The target is a Streptococcus protein containing a response regulatory domain. The site considered here spans helices, strands and loops, mixing hydrophobic and aromatic side chains with charged ones.

Target sequence: MLNVVICDDSTRDASQLEQYLLSYDKVPVETKLYTNPQKMLEQLTRDTHCVFLDIDMPQITGIDLAREIRQFNPFIPIIFVTSYRYYMEQVFEVQTFDYLVKPIEPQRLNKVVDRILRYLDLGQTIFNFSFGKQSYSIPLSDITYFEKDKRYVFIYTLADTYKSLLKTQEILDKLPDYFIQIHASYIVNPKYIKDFDAKTVTILLNGTEEHSLPISRKFQSSFKEKYYKYLSERNF

The starting design is a helical minibinder of 73 residues: MTLQEIIERLEYLVEYQVDSIQELIDVFLAAKGNGDISKEEVLEIIVDEFAKGNDSFEVFKALLAFLKKLDNQ

Backbone model:
């Protein structure tokens, strides 16, 4: 079930977008339409998977609305839908997930929804591990990186840090190929990579919090190839 | 980021045919932070490609051509 919020002061445009979204055939889609941005903000819940915003609304722009959403949900996909193209710099500053020009083409919207689903990993890929008789099942999409420290591995997620006695190769064997080892001590989820240079990867944590990890010399030559292959395979 | 570093990133994005708005945002912010690159010209290229109905991959190709031309001056 994909839970979508639409905010557009045009009832006609909002209803048209809803009709296209409800016709999406790969997963059930549920929509909530708002013509009032403030009411939409008050009623956003943690069950909302993505938000479609019109930019040009009378009392508050969709860009300003997106800034307010980012204050308490830094990762929710925000898609701008508009007749206007000249807000592009401001759109980029609020970490937009995608940008659609009206009139919306249904096939283009379907590609956007496909990308949202890959980003959210609603296919429920799970990482299973144990520590001290306790068994854990964590969505792969929530894991930001692994840190090997002597006998322990620390598994960093968006919410919590977990600990286990897995060896590096055992971790790699459990992971899909798109996770990237960058150091003897670090395996990163490319979903959370913000930027990198020849020697470091920057991971975005909890909205604006950034964390830099070293790329050891052994992995420097292959990192770019693996990262750009990940991007081309559309895992988000 | 230096102009050469931005060009190298764009070369990878084009080679792997990447269509990602997040990578486009990162390229724009890197170019904006470079004093030798006009952010207004970069934005114009981005807007022009999207106005044609093109995706981020086409934008990367146009930006690469623009920045290589700038680099040769």
């Amino acid at each position: 079930m994909l839970n979508v919020v639409i905010c557009d002061d045009s009832t006609r445009d909002a209803s048209q977008l809803e009709q296209y979204l409800l016709s999406y055939d790969k997963v059930p889609v549920e929509t909530k339409l708002y013509t009032n941005p403030q009411k939409m903000l008050e009623q956003l819940t943690r069950d909302t998977h993505c938000v479609f915003l019109d930019i040009d609304m009378p009392q508050i722009t969709g860009i300003d609305l997106a800034r307010e959403i980012r204050q308490f949900n830094p990762f929710i996909p925000i898609i701008f839908v508009t007749s206007y193209r000249y807000y592009m710099e401001q759109v980029f500053e609020v970490q937009t997930f995608d940008y659609l020009v009206k009139p919306i083409e249904p096939q283009r919207l379907n590609k956007v929804v496909d990308r949202i689903l890959r980003y959210l990993d609603l296919g429920q890929t799970i990482f299973n591990f144990s520590f001290g008789k306790q068994s854990y099942s964590i969505p792969l999409s929530d894991i930001t990186y692994f840190e090997k420290d002597k006998r322990y591995v620390f598994i960093y997620t968006l919410a919590d840090t977990y600990k286990s006695l897995l060896k590096t190769q055992e971790i790699l064997d459990k992971l899909p190929d798109y996770f990237i080892q960058i150091h003897a001590s670090y395996i990163v989820n490319p979903k959370y990579i913000k930027d990198f240079d020849a020697k470091t990867v920057t991971i975005l944590l909890n909205g604006t919090e950034e964390h830099s990890l070293p790329i050891s010399r052994k992995f420097q030559s292959s990192f770019k190839e693996k990262y750009y292959k990940y991007l081309s395979e559309r895992n988000f | 980021m230096t102009l050469q570093e931005i060009i190298e990133r764009l070369e990878y994005l084009v080679e792997y045919q990447v269509d990602s708005i997040q990578e486009l945002i990162d390229v724009f912010l890197a170019a904006k932070g470079n004093g030798d690159i006009s952010k207004e010209e970069v934005l114009e290229i981005i807007v022009d490609e999207f106005a044609k109905g093109n995706d981020s991959f086409e934008v990367f190709k146009a930006l690469l051509a623009f920045l290589k031309k700038l680099d040769n001056q």

All structures and outcomes here are computed rather than measured, with each effect judged by comparing modelled interfaces. Each mutant is made from the current lead, initially the starting design. Residues mentioned with numbers above 73 belong to the target, and the rest to the binder.

## Y12M/Q22Y

Does Y12M/Q22Y make the binder stick better to the target?

Prediction: No, binding stays roughly where it was. In helix 1, Met12 rests against the target's Lys224 and Tyr228 as tyrosine did, suggesting that a ring is optional here. In helix 2, Tyr22 trades glutamine's hydrogen bond to the Thr96 backbone for contact with Phe236. Neither substitution is kept.

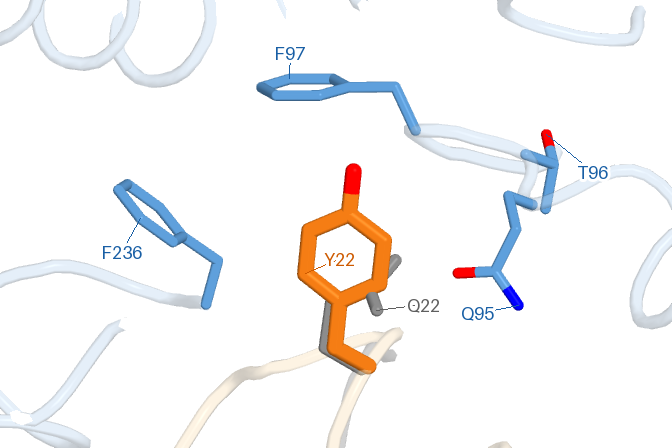
Q22Y, with the old side chain gray, the new one orange, and target residues including Thr96 and Phe236 blue. Dashes in these pictures mark polar contacts in a single prediction; a bond that most other predictions lack is treated as absent in the text.

## Y12F/I21E

Might the Y12F/I21E mutant bind more poorly?

Prediction: Yes, poorer binding is expected. In the current lead, Tyr12 lies against Lys224 and Tyr228, and Ile21 against Phe97. The mutant cannot be placed reliably, so its contacts are unknown. A charge beside the target's hydrophobic Phe97 is a plausible cost, though Y12F may contribute.

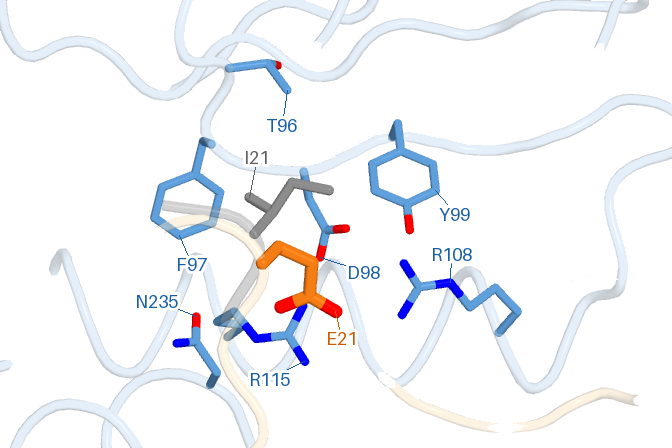
I21E among target residues including Thr96, Phe97, Asp98 and Tyr99.

## I21F

Does I21F improve recognition of the target?

Prediction: Yes, recognition improves greatly. Where isoleucine met Phe97, phenylalanine also reaches Val91, Phe92, Thr96, Asp98 and Tyr99. The larger ring probably fills this largely hydrophobic patch more completely. Nearby, binder Asp19 gains packing and a backbone hydrogen bond with Arg115, although it also approaches the like-charged Asp98. This mutant becomes the current lead.

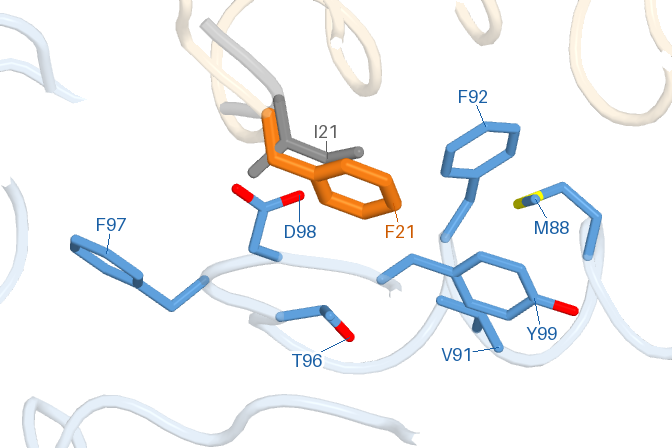
I21F with target residues including Val91, Phe92, Phe97 and Tyr99.

## F28Y

Would ordering F28Y give me a better binder than I have now?

Prediction: No, an equivalent binder. Either ring at this helix 2 position sits against the target's Glu89 and Phe92. Tyrosine adds a hydrogen bond to Glu89, which may only repay the cost of displacing water. Phe28 stays.

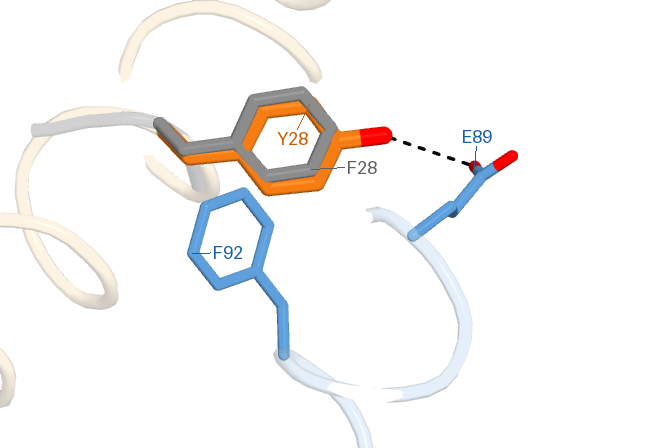
F28Y beside target Glu89 and Phe92.

## I25K

Does I25K help the binder hold the target more tightly?

Prediction: Yes, it improves binding. Lysine preserves isoleucine's contact from helix 2 to Phe92 and adds a hydrogen bond to that residue's backbone. Its hydrocarbon stem and polar tip seem to suit both jobs. Binder Phe21 also gains contact with Met88, while Leu43 leaves Phe92. I25K joins the current lead.

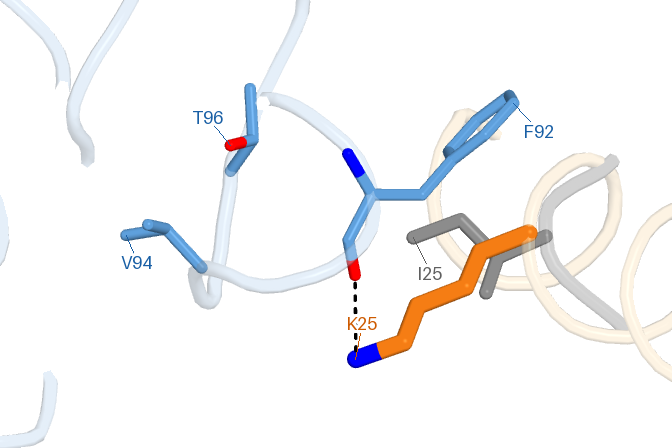
I25K near target Phe92, Val94 and Thr96.

## F21V/F50I

Should we expect F21V/F50I to bind more poorly?

Prediction: Yes, far poorer binding is expected. Val21 still touches the stretch from Thr96 to Tyr99 but no longer reaches Met88, Val91 or Phe92. In helix 3, Ile50 keeps phenylalanine's partners, Met88 and Tyr99. That points toward lost bulk at position 21, although the pair cannot be separated. Both phenylalanines stay.

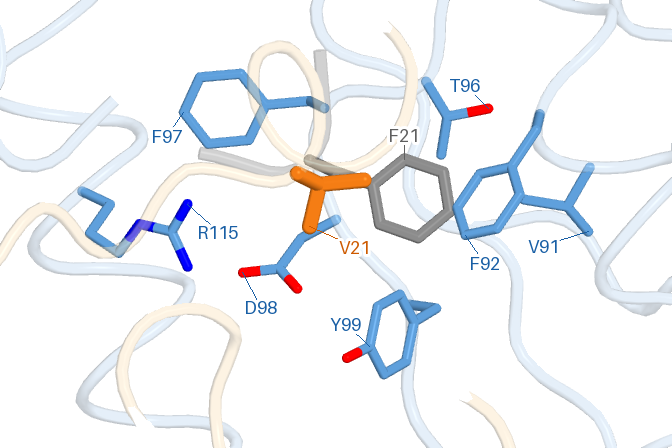
F21V with target residues including Val91, Phe92 and Phe97.

## F28E/F50L

Does F28E/F50L confer improved recognition?

Prediction: No, recognition worsens sharply. No trustworthy pose emerges for this mutant. In the current lead, Phe28 covers Glu89 and Phe92, while Phe50 covers Met88 and Tyr99. Glutamate could repel Glu89, and leucine offers less surface than a ring, so either substitution might hurt. Both are dropped.

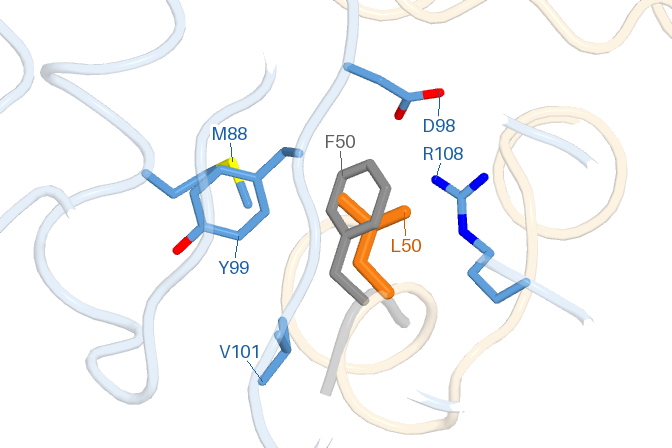
F50L near target residues including Met88 and Tyr99.

## L24R/K39E

Would L24R/K39E be a better binder to order?

Prediction: No, a far worse binder. Its placement is too uncertain to read contacts from. Previously, Leu24 in helix 2 leaned on Phe92, and Lys39 in helix 3 formed a salt bridge with Glu89. Charging a hydrophobic contact and turning an attraction into a repulsion are both plausible penalties. The current lead stands.

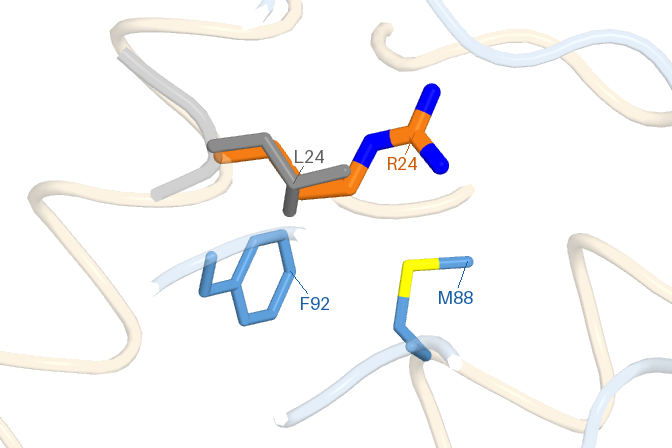
L24R beside target Met88 and Phe92.

## Y12H

Does Y12H make the binder stick better?

Prediction: No, binding is about the same. The smaller histidine keeps tyrosine's contact with Tyr228 but loses Lys224, suggesting that packing against this target lysine matters little. Tyr12 is retained.

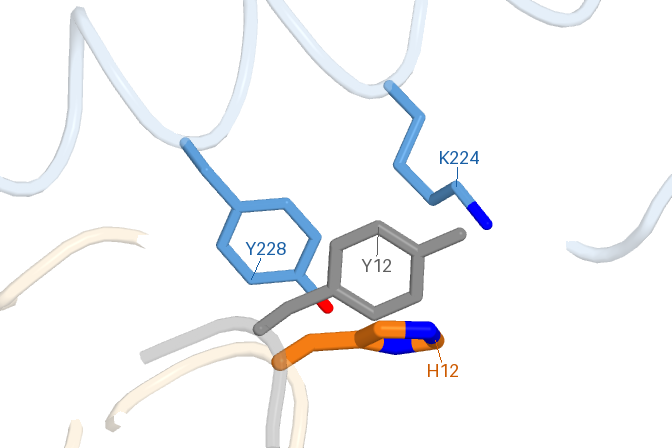
Y12H with target Lys224 and Tyr228.

## A51S

Might A51S weaken binding?

Prediction: No, binding should be similar. Ala51 in helix 3 only grazes the target's Val101, and serine brushes Arg85 and Val101. With so little contact, an added hydroxyl probably has little to gain or disturb. Alanine stays.

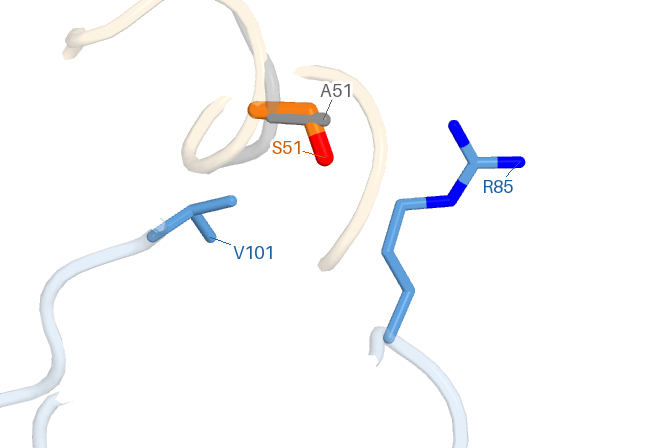
A51S near target Arg85 and Val101.

## G53W

Is the target recognized better with G53W?

Prediction: No, recognition is much worse. Gly53 sits in a loop, just skimming Arg108, and tryptophan finds no stable partner. Contacts shift elsewhere: binder Asp19 gains a salt bridge to Arg108, while Glu8 and Tyr12 lose Lys224 and Leu13 loses Tyr228. The loop may need glycine's small size or flexibility to seat the binder. G53W is discarded.

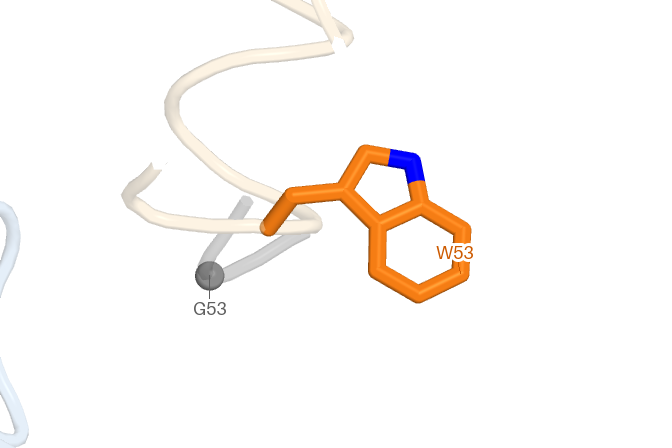
G53W, with the old binder overlaid on the new pose and no target residue close enough to draw.

## R9K/D26N

Would ordering R9K/D26N give me a better binder?

Prediction: Yes, a better binder. In helix 1, Lys9 replaces arginine's salt bridge to Asp195 with a hydrogen bond to Tyr228. In helix 2, Asp26 had no steady partner, whereas Asn26 hydrogen-bonds to the Lys194 backbone and rests against Asp195. Removing a negative charge near Asp195 may help, but neither substitution is tested alone. Both enter the current lead, despite the loss of binder Glu8's salt bridge to Lys224.

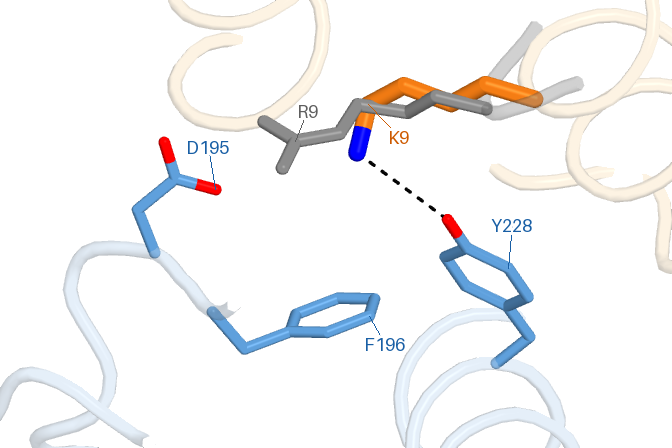
R9K with target Asp195, Phe196 and Tyr228.

## L43G

Does L43G strengthen the binder's grip?

Prediction: No, it makes binding worse. Leu43 in helix 3 presses against Met88 and Glu89, while glycine hardly reaches Met88. Binder Phe50 loses Met88 too. Removing the side chain probably leaves a gap, and glycine may also loosen the helix. Leucine stays.

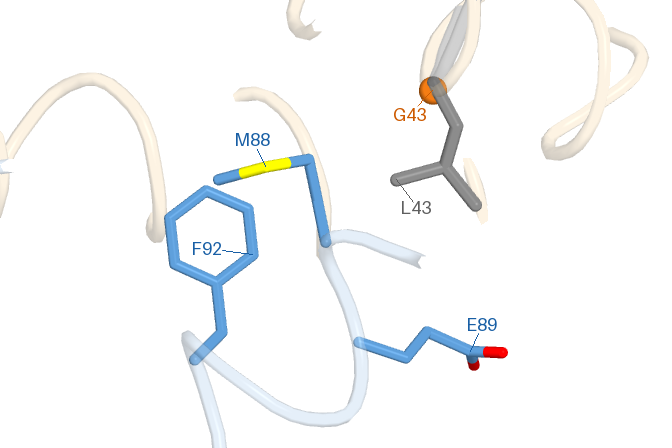
L43G near target Met88, Glu89 and Phe92.

## Y16F

Could Y16F bind the target more poorly?

Prediction: No, similar binding is expected. This helix 1 ring still meets Glu225 and Tyr228, losing Lys229 but gaining a backbone hydrogen bond with Ser232. Binder Glu23 also loses its hydrogen bond to Tyr227. The Tyr16 hydroxyl appears dispensable, but the current lead is unchanged.

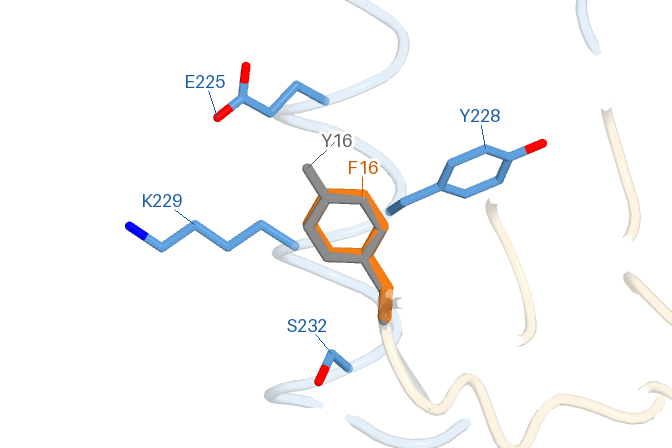
Y16F among target Glu225, Tyr228, Lys229 and Ser232.

## K32I

Does K32I improve recognition?

Prediction: No, recognition is essentially unaffected. Lys32 in helix 2 forms a salt bridge with Glu89, whereas isoleucine makes no lasting target contact. The bridge may be expendable because binder Lys39 also pairs with Glu89. K32I is not carried forward.

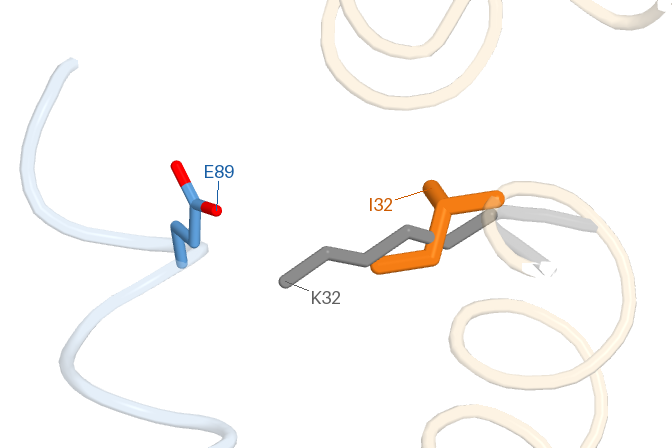
K32I beside target Glu89.

## Y16I/N26E

Would Y16I/N26E give me a better binder than the current lead?

Prediction: No, an equivalent one. Ile16 keeps Tyr228 but gives up Glu225 and Lys229, and Glu26 loses asparagine's contacts with Lys194 and Asp195. The contacts do not explain why these losses cost so little, and the result cautions against crediting Asn26 alone for the earlier gain. Neither substitution is kept.

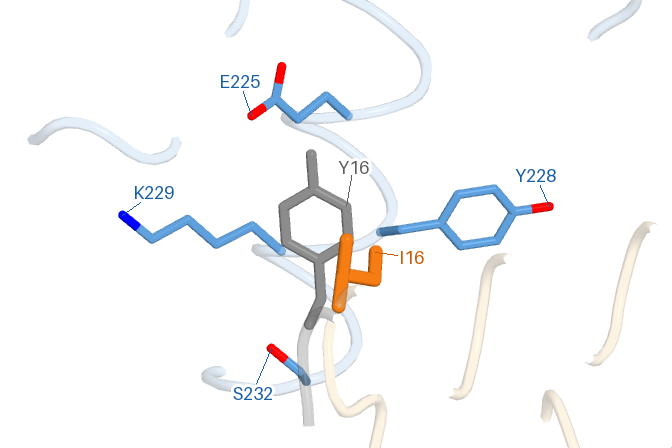
Y16I with target Glu225, Tyr228, Lys229 and Ser232.

## What this target wants

The best design overall is R9K/I21F/I25K/D26N, which has a confidently modelled interface and is predicted to bind far better than the start.

Final sequence: MTLQEIIEKLEYLVEYQVDSFQELKNVFLAAKGNGDISKEEVLEIIVDEFAKGNDSFEVFKALLAFLKKLDNQ

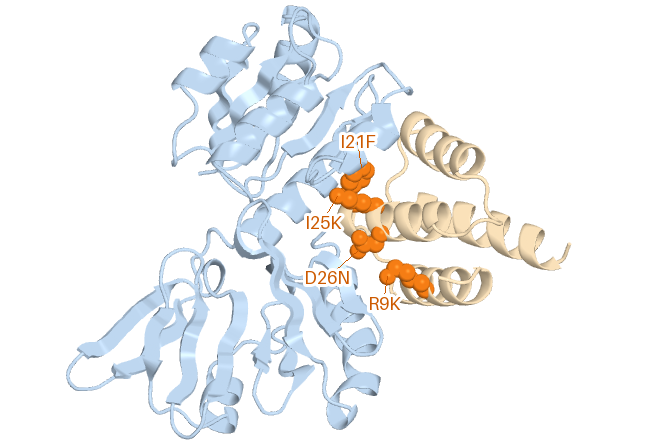
The final complex, with the target pale blue, the binder pale orange and the side chains that differ from the start as orange spheres.

Above all, the predictions favor hydrophobic coverage of the target's Met88, Val91, Phe92, Phe97 and Tyr99. Phenylalanine at binder position 21 has the clearest support, and leucine at 43 does better than glycine. Leu24 and the rings at 28 and 50 complete this surface, although the evidence for needing them comes from paired substitutions. Tyrosine also serves at 28.

Around that core, the predictions favor Lys25, which combines packing with a hydrogen bond to the target backbone, and Lys9 with Asn26 as a pair. Lys39 seems worth keeping opposite Glu89. Positions 12, 16, 22, 32 and 51 each tolerate at least one alternative.

They argue against tryptophan in place of loop Gly53 and against stripping the side chain from 43. With less certainty about individual causes, they also disfavor smaller side chains at 21 and 50, charges at 21, 24 or 28, and an acid at 39 facing the target's Glu89.